The surface considered here lies on a bacterial protein containing a DUF2283 domain, a family name for domains of unknown function. It is a mixed surface: strands offer greasy and aromatic side chains as well as exposed backbone, while the loops beside them are rich in acid. The binder is a nanobody, a single antibody domain that reaches its target mainly through three loops, CDR1, CDR2 and CDR3.

Target sequence: MVNNKIYLKVSEDDPDVAYLYLPGHPGERKENIIKAQIRLYDIIKNYKGPDIYLDIDQKDNVIGIEILG

Starting nanobody: QVQLVESGGGLVQAGDSLRVSCAGSGFTFRSYFLGWFRQAPGKEREFVASISRAGITNYADSVRGRFTISRDNAESMMYLQMNSLKPEDTAVYYCAATDRSLFYIGNTDEYDYWGQGTQVTVSS

The predicted pose of the binder on its target:
């Protein structure tokens, strides 16, 4: 079952670490759904934000965002 | 200078559980995407499980529901808990790490750092 909401999960052990579930994400560990990751720093020149990774599914949709403060 | 060292492999019976470990050194462990791969005799190295920097996991279909990957960034350790082991799980298990900007999580060529492997043998 896919997640129809945007949902933020903050790590209990490391408050600088969070994961943003986007619409279409099937949820935690339900399937082998991630094809690739893309690091935002390497696609925006002079990026000055937290370290962010985009999770890409088999259909090239962005379904999740990792945030490392 | 980057090192990954697996441990915990062994000989077990079908249906048993076994936990393998991967110790990392020489790099900032929390900054790496981590994975477990395995290679059975006569076969290609194949993806088993991965854990992202934020703790998001992925599993090969053949191990889903039986294996659990975890990481402990404070101790620079990654683990693979393997339950309900089958003879077809017999393989050398490798830990791997990547910090690449774009990578396909199941492709061995995307991981720059590898351990030497630990043998897991499951007898019937």
């Amino acid at each position: 079952m896919v997640n129809n909401k945007i949902y933020l999960k903050v790590s209990e052990d490391d408050p600088d670490v969070a994961y943003l579930y986007l619409p279409g994400h099937p949820g935690e560990r339900k399937e082998n759904i991630i094809k690739a990751q893309i690091r935002l720093y390497d696609i925006i020149k002079n990026y000055k934000g937290p370290d962010i990774y985009l999770d890409i599914d088999q259909k090239d949709n962005v379904i999740g965002i990792e945030i490392l403060g | 200078q980057v090192q990954l060292v697996e441990s915990g492999g062994g000989l077990v019976q079908a249906g048993d559980s076994l936990r393998v470990s991967c110790a990392g050194s020489g790099f900032t462990f929390r900054s790496y995407f981590l994975g477990w791969f395995r290679q059975a005799p006569g076969k290609e190295r194949e993806f088993v499980a991965s854990i992202s920097r934020a703790g998001i996991t992925n599993y090969a279909d053949s191990v889903r529901g039986r294996f659990t990957i975890s990481r402990d960034n404070a101790e620079s350790m990654m683990y693979l808990q393997m339950n309900s082991l089958k003879p077809e799980d017999t393989a050398v298990y490798y830990c791997a790490a990547t910090d690449r900007s774009l990578f396909y999580i199941g492709n061995t060529d995307e991981y720059d750092y590898w351990g030497q492997g630990t043998q897991v043998t499951v007898s019937s």

Residues are numbered sequentially along each chain, not by an antibody scheme. On the target, Y19, I33, I34, I38 and L68 provide nonpolar surface. Acids D14, D16, E31, D42 and E66 surround it, with K35 and R39 adding positive charge. A binder therefore needs both greasy and polar groups, each in the right place.

Nothing here was measured at the bench: structures were computed, and each effect was called from a prediction model's own score for the interface. For the starting nanobody, the model gave no reliable placement on the target, so its contacts cannot be described. Each mutant below is compared with the parent sequence, the best design up to that point.

## Mutant 1: R53→L

This replacement in CDR2 was predicted to be neutral, and the parent sequence stayed as it was. The parent's R53 had no dependable modelled contacts. In the mutant, L53 rested against target Y53 and L68, and its backbone hydrogen-bonded to target E66. Leucine suits the nonpolar part of this patch but cannot pair with the acid, which may be why no net gain appeared.

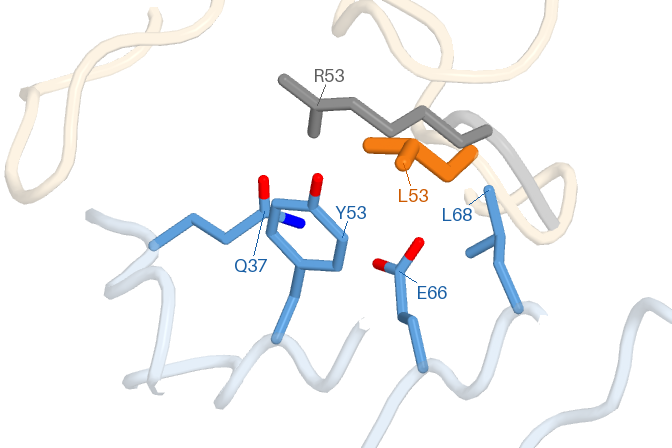
R53→L in close-up, with the old side chain in gray, the new one in orange and target residues Q37, Y53, E66 and L68 in blue. In every panel, a dashed line is a polar contact in that particular model; the text follows the consensus of the predictions, so the two can differ.

## Mutant 2: N58→M

Exchanging the polar N58 of CDR2 for methionine was also predicted to be neutral, so the parent sequence was kept. Neither version was placed reliably on the target. Methionine is longer and nonpolar, but without trustworthy contacts the model offers no structural reason for the unchanged result.

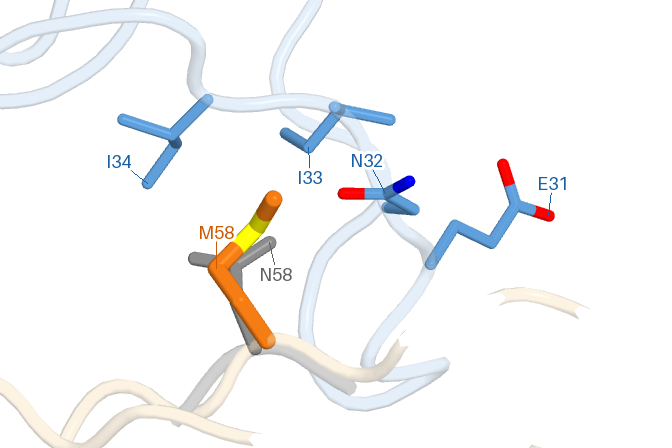
N58→M in close-up, near target residues E31, N32, I33 and I34.

## Mutant 3: F103→I with I105→G

These two CDR3 replacements, made together, were expected to hurt, and the parent sequence was retained. The first trades an aromatic ring for a smaller nonpolar group; the second removes a side chain altogether. Loss of nonpolar surface is a plausible cause, but the placement was unreliable before and after, and the two effects cannot be separated.

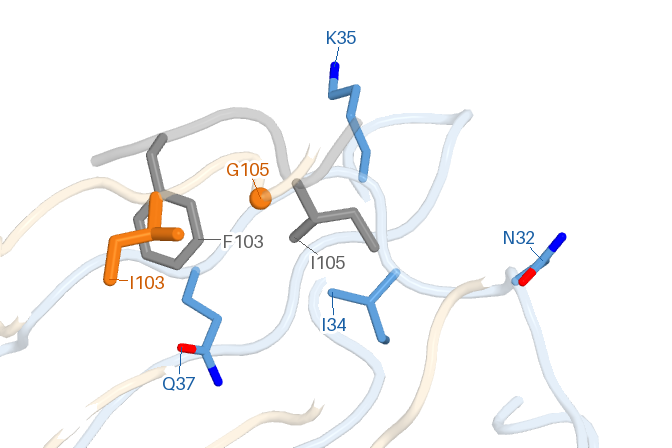
F103→I and I105→G in close-up, near target residues N32, I34, K35 and Q37.

## Mutant 4: F33→Q with I105→E

With glutamine at position 33 in CDR1 and glutamate at position 105 in CDR3, predicted affinity fell. The parent sequence did not change. Both replacements put a polar or charged group where a nonpolar one had been, which may have been unfavorable. No reliable contacts were modelled, however, and the pair does not show which change mattered.

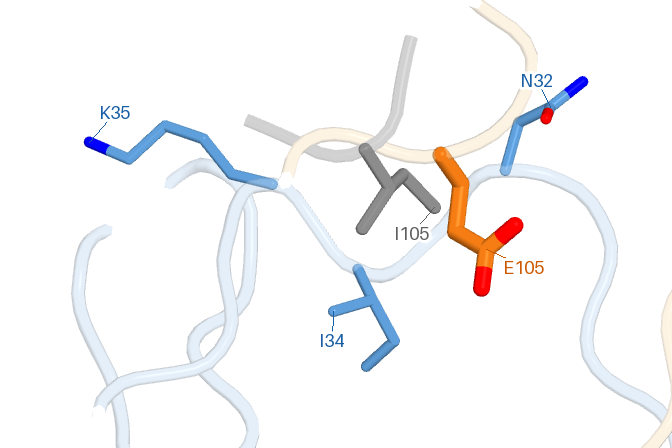
I105→E in close-up, near target residues N32, I34 and K35.

## Mutant 5: A54→I with L102→E

This pair, one replacement in CDR2 and one in CDR3, was predicted to be deleterious, and the parent sequence stood. A54 became a much bulkier nonpolar residue, while L102 gained a negative charge. Either could have disturbed the fit, but neither was tested alone here, and the uncertain placement leaves the cause open.

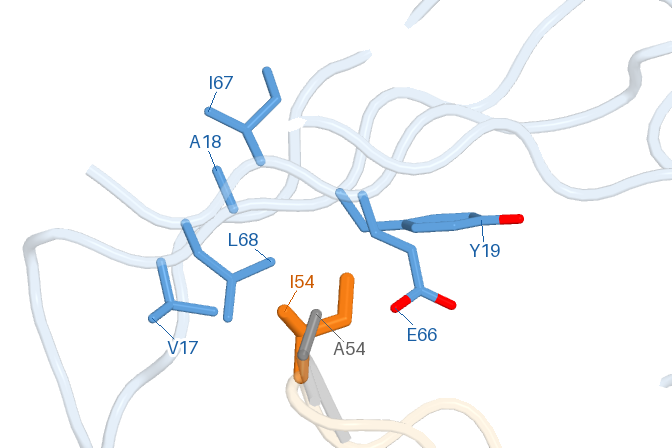
A54→I in close-up, near target residues V17, A18, Y19, E66, I67 and L68.

## Mutant 6: F33→L

For this single replacement in CDR1, predicted affinity rose by a large margin, and L33 entered the parent sequence. F33 had no reliable modelled contact; L33 lightly touched target Q37. So slight a contact cannot account for so large an effect. One inference is that the compact, nonpolar leucine let the loop settle better than the bulkier aromatic ring did.

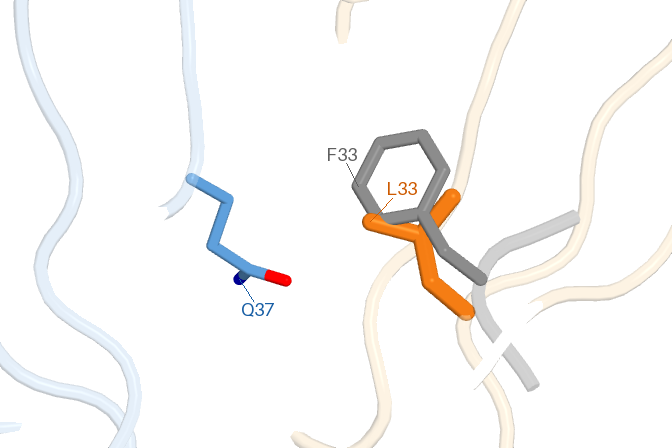
F33→L in close-up, beside target residue Q37.

## Mutant 7: Y32→H with F103→R

Together, these replacements in CDR1 and CDR3 were predicted to be beneficial, and both were carried into the parent sequence. Position 32 made no lasting contact with the target as tyrosine or as histidine. At position 103, the phenylalanine had lain against target I38, whereas the arginine only skimmed target K35 and A36. On contacts alone this looks like a loss, so the gain is unexplained and cannot be assigned to either change.

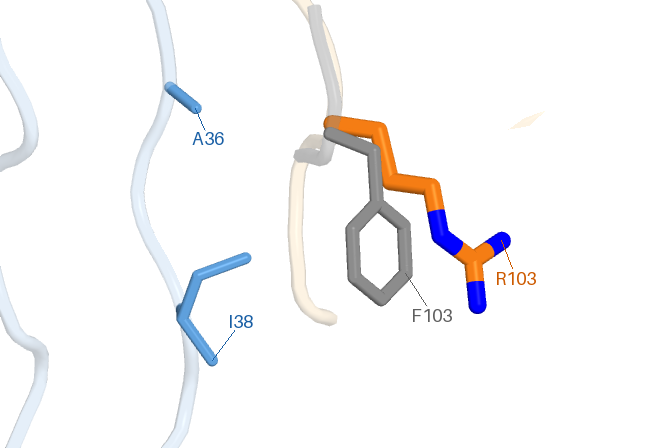
F103→R in close-up, near target residues A36 and I38.

## Mutant 8: L33→F with R103→F

Returning phenylalanine to both positions was predicted to be strongly deleterious, so the parent sequence kept L33 and R103. Their light contacts, L33 with target Q37 and R103 with target K35 and A36, gave way to an unreliable placement. The fall agrees with the large gain from F33→L alone, suggesting that the ring at 33 was again a poor fit. The share due to position 103 is unknown.

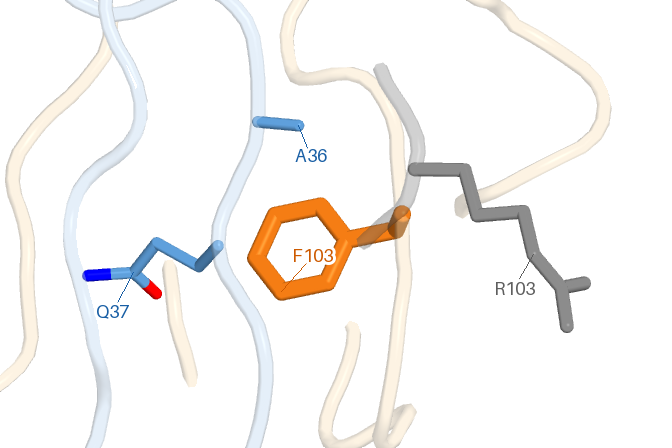
R103→F in close-up, near target residues A36 and Q37.

## Mutant 9: L102→F

Predicted affinity fell with this CDR3 replacement, and L102 remained in the parent sequence. The backbone-to-backbone hydrogen bond between position 102 and target Q37 survived, and the new ring also pressed against target A36 and Q37. More contact did not mean a better prediction. The larger ring may have fitted less comfortably, though the listed contacts do not show a clash.

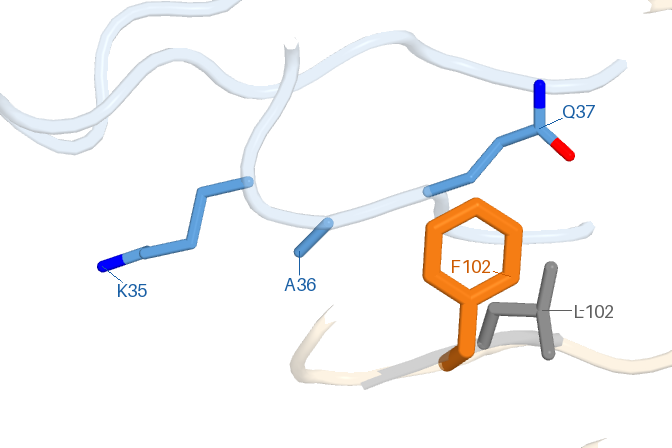
L102→F in close-up, near target residues K35, A36 and Q37.

## Mutant 10: R103→W

Tryptophan at this CDR3 position was predicted to be neutral, and the parent sequence was unchanged. R103 had only skimmed target K35 and A36; W103 settled against target I38 and I43. Nearby, binder S101 gained contact with target D42, but binder D99 lost its salt bridge with target R39. The new nonpolar contact may have been offset by that lost charge pairing.

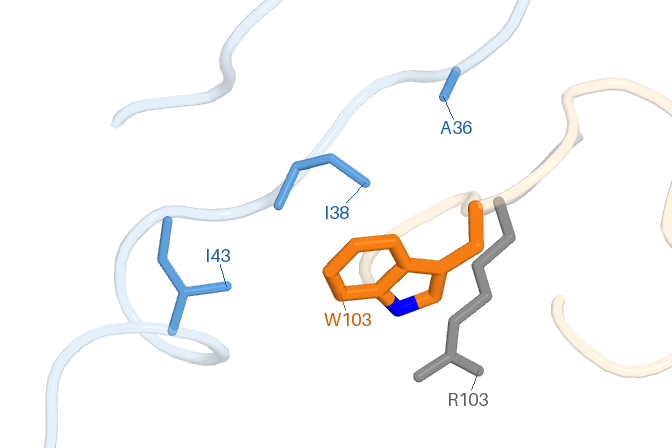
R103→W in close-up, near target residues A36, I38 and I43.

## Mutant 11: L33→D with Y59→W

This combination of CDR1 and CDR2 replacements was expected to hurt badly, and the parent sequence was kept. D33 still grazed target Q37, as L33 had. Y59 had lain against target E31, with its backbone hydrogen-bonded to target N32; W59 kept only faint contact with target K30 and N32. Binder I105 gained contact with target K35 and Q37, while binder R53 no longer lay against target E66. A charge at 33 and the lost anchoring at 59 are both plausible causes, but they were not separated.

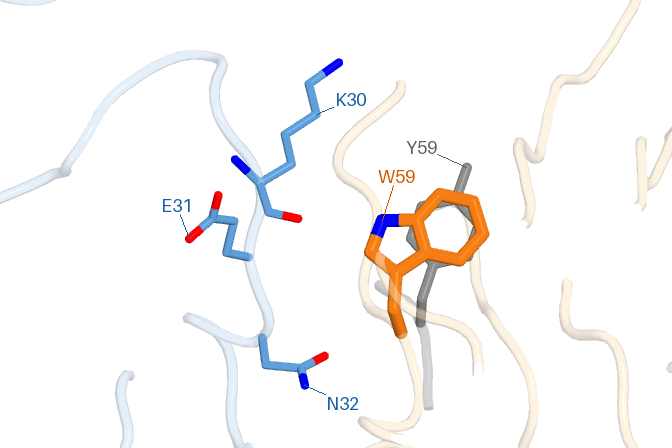
Y59→W in close-up, near target residues K30, E31 and N32.

## Mutant 12: Y59→Q with L102→F

With glutamine in CDR2 and phenylalanine in CDR3, predicted affinity fell, leaving the parent sequence in place. Q59 merely brushed target N32, losing the parent's contact with target E31 and the backbone hydrogen bond to N32. F102 again kept its backbone pairing with target Q37 and added contact with A36 and Q37. Since L102→F had already been predicted to hurt alone, it may explain the result, and any added cost from Q59 is unclear.

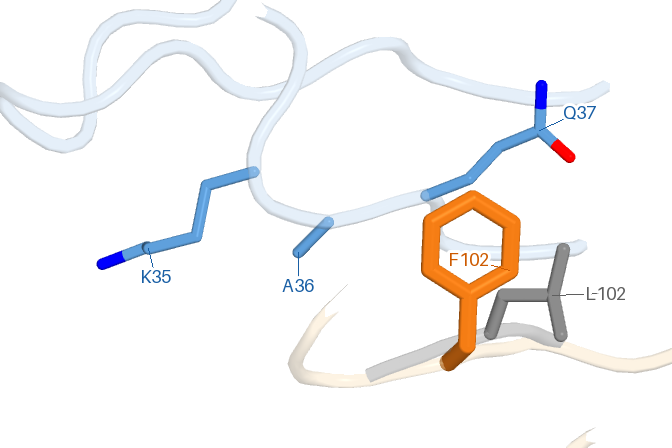
L102→F in close-up, near target residues K35, A36 and Q37.

## Mutant 13: D99→T with R103→P

These two CDR3 replacements were jointly predicted to be neutral, and neither entered the parent sequence. D99 had formed a salt bridge with target R39, which uncharged threonine could not replace. Backbone hydrogen bonds from position 99 to target R39 and Y53 remained, perhaps softening the loss. P103 made only slight contact with target K35, A36 and I38.

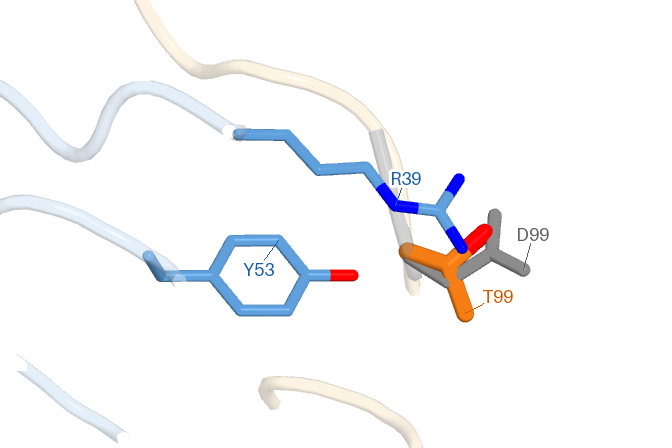
D99→T in close-up, near target residues R39 and Y53.

## Mutant 14: D99→K

Reversing the charge at this CDR3 position made little difference to predicted affinity, and the parent sequence kept D99. The lysine stood close to target R39, a pairing of like charges, and only the backbone hydrogen bond to target Y53 remained. Simple electrostatics would suggest a penalty. That none was predicted implies the salt bridge carried little weight in this model.

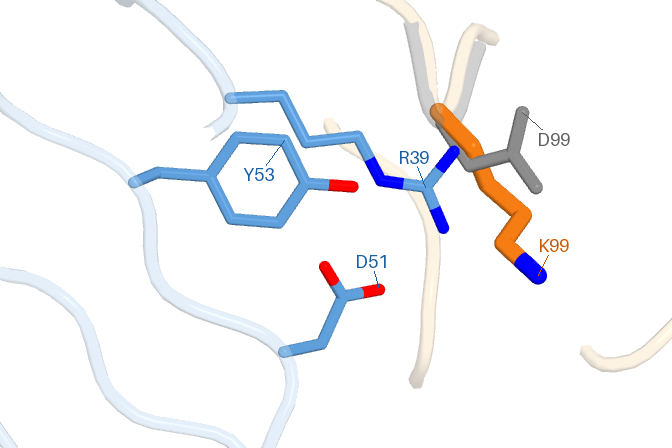
D99→K in close-up, near target residues R39, D51 and Y53.

## Mutant 15: Y104→S

Cutting this CDR3 tyrosine down to serine was predicted to be neutral, so the parent sequence was again retained. Y104 had made faint contact with target K35 and A36; S104 kept only the touch on K35. Neighboring binder I105 gained contact with target I34. Little was lost because the tyrosine had apparently contributed little.

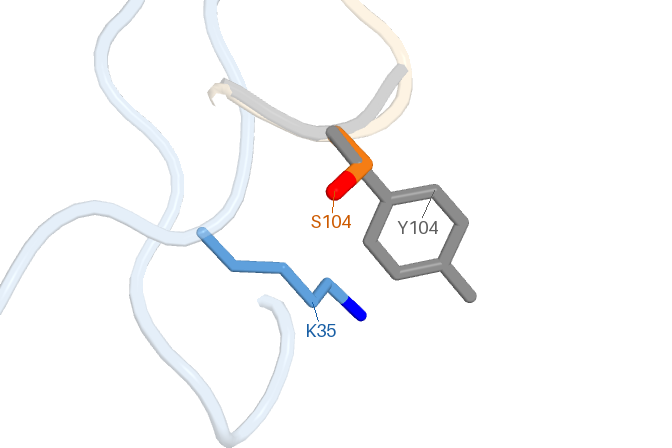
Y104→S in close-up, beside target residue K35.

## Mutant 16: S31→T with E110→P

This pair, in CDR1 and CDR3, was predicted to be beneficial, and both replacements joined the parent sequence. S31 had only grazed target Y53 and L68, whereas T31 rested firmly against L68, plausibly helped by its extra methyl group. Position 110 had no lasting target contact in either form. Elsewhere, binder I56 reached target I33, binder T57 formed a backbone-to-backbone hydrogen bond with target N32, and binder D99 lay against target R39. The gain belongs to the pair, not demonstrably to T31.

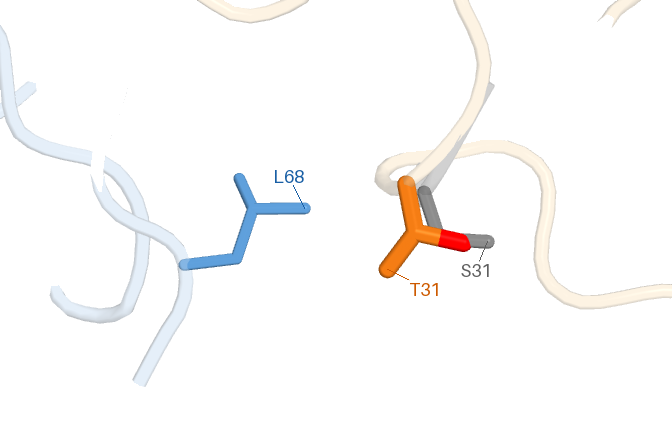
S31→T in close-up, beside target residue L68.

## Mutant 17: R53→K with I56→V

Two conservative-looking CDR2 replacements were together predicted to be strongly deleterious, and the parent sequence kept R53 and I56. K53 retained the salt bridge with target E66, the hydrogen bond to Q37 and the contacts with Y53, E66 and L68, but lost the hydrogen bond to target Y53. V56 still met target Y19 but no longer I33 or I34, consistent with its smaller side chain. Which loss weighed more is unresolved.

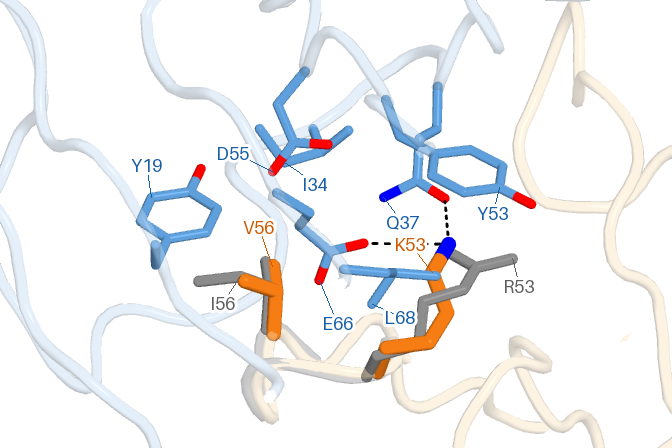
R53→K and I56→V in close-up, near target residues Y19, I34, Q37, Y53, D55, E66 and L68.

## Mutant 18: N58→W

Placing tryptophan here in CDR2 was expected to hurt, and N58 stayed in the parent sequence. The N58 side chain had hydrogen-bonded to the backbone of target I34; W58 instead lay against target N32 and I34. Binder I56 lost its contact with target I33. Binder D72 came close to target D13, a like-charge pairing, although binder N73 gained a backbone hydrogen bond to D13. The bulky ring apparently did not make up for the lost polar contact.

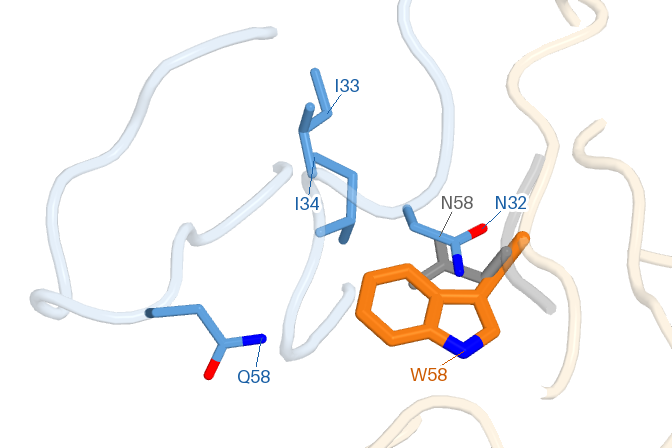
N58→W in close-up, near target residues N32, I33 and I34.

## The resulting design

The best design overall combined S31→T, Y32→H, F33→L, F103→R and E110→P. Its predicted affinity was far above that of the starting nanobody, and its interface was modelled with confidence.

Final nanobody: QVQLVESGGGLVQAGDSLRVSCAGSGFTFRTHLLGWFRQAPGKEREFVASISRAGITNYADSVRGRFTISRDNAESMMYLQMNSLKPEDTAVYYCAATDRSLRYIGNTDPYDYWGQGTQVTVSS

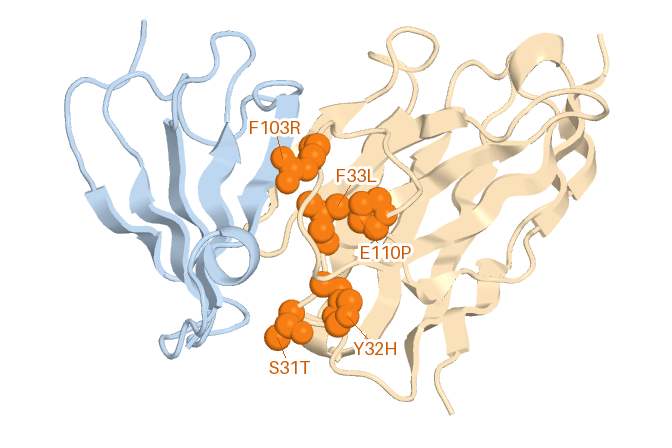
The whole final complex, with the target in pale blue, the binder in pale orange and the side chains that differ from the start as orange spheres.

## What this target wants from a binder

The predictions favor a CDR2 that joins charge to nonpolar contact. Arginine at 53 pairs with target E66, hydrogen-bonds to Q37 and Y53, and lies along L68. Its importance is not settled: leucine was neutral in the unreliable starting placement, and lysine was tested only alongside I56→V. At 56, a side chain the size of isoleucine covers target Y19, I33 and I34; valine covered less, in that same pair. Position 58 favors a small polar group such as asparagine over tryptophan. Tyrosine at 59 seems worth keeping, though both alternatives were tested in combinations.

In CDR1, leucine at 33 has the clearest support. Phenylalanine there is best avoided, and polar or charged groups look unpromising, though those came with other changes. Threonine at 31 suits target L68, while R30, never varied, forms salt bridges with target D14 and D16.

In CDR3, leucine at 102 is preferred to phenylalanine, and its backbone pairs with target Q37. Isoleucine at 105 lies against target I34 and K35; glycine and glutamate there appeared only in unfavorable pairs. Positions 99, 103 and 104 tolerated several replacements, so they offer room for change. Above all, added bulk or contact should not be assumed to help: the larger rings at 58 and 102 made new contacts, yet were predicted to weaken binding.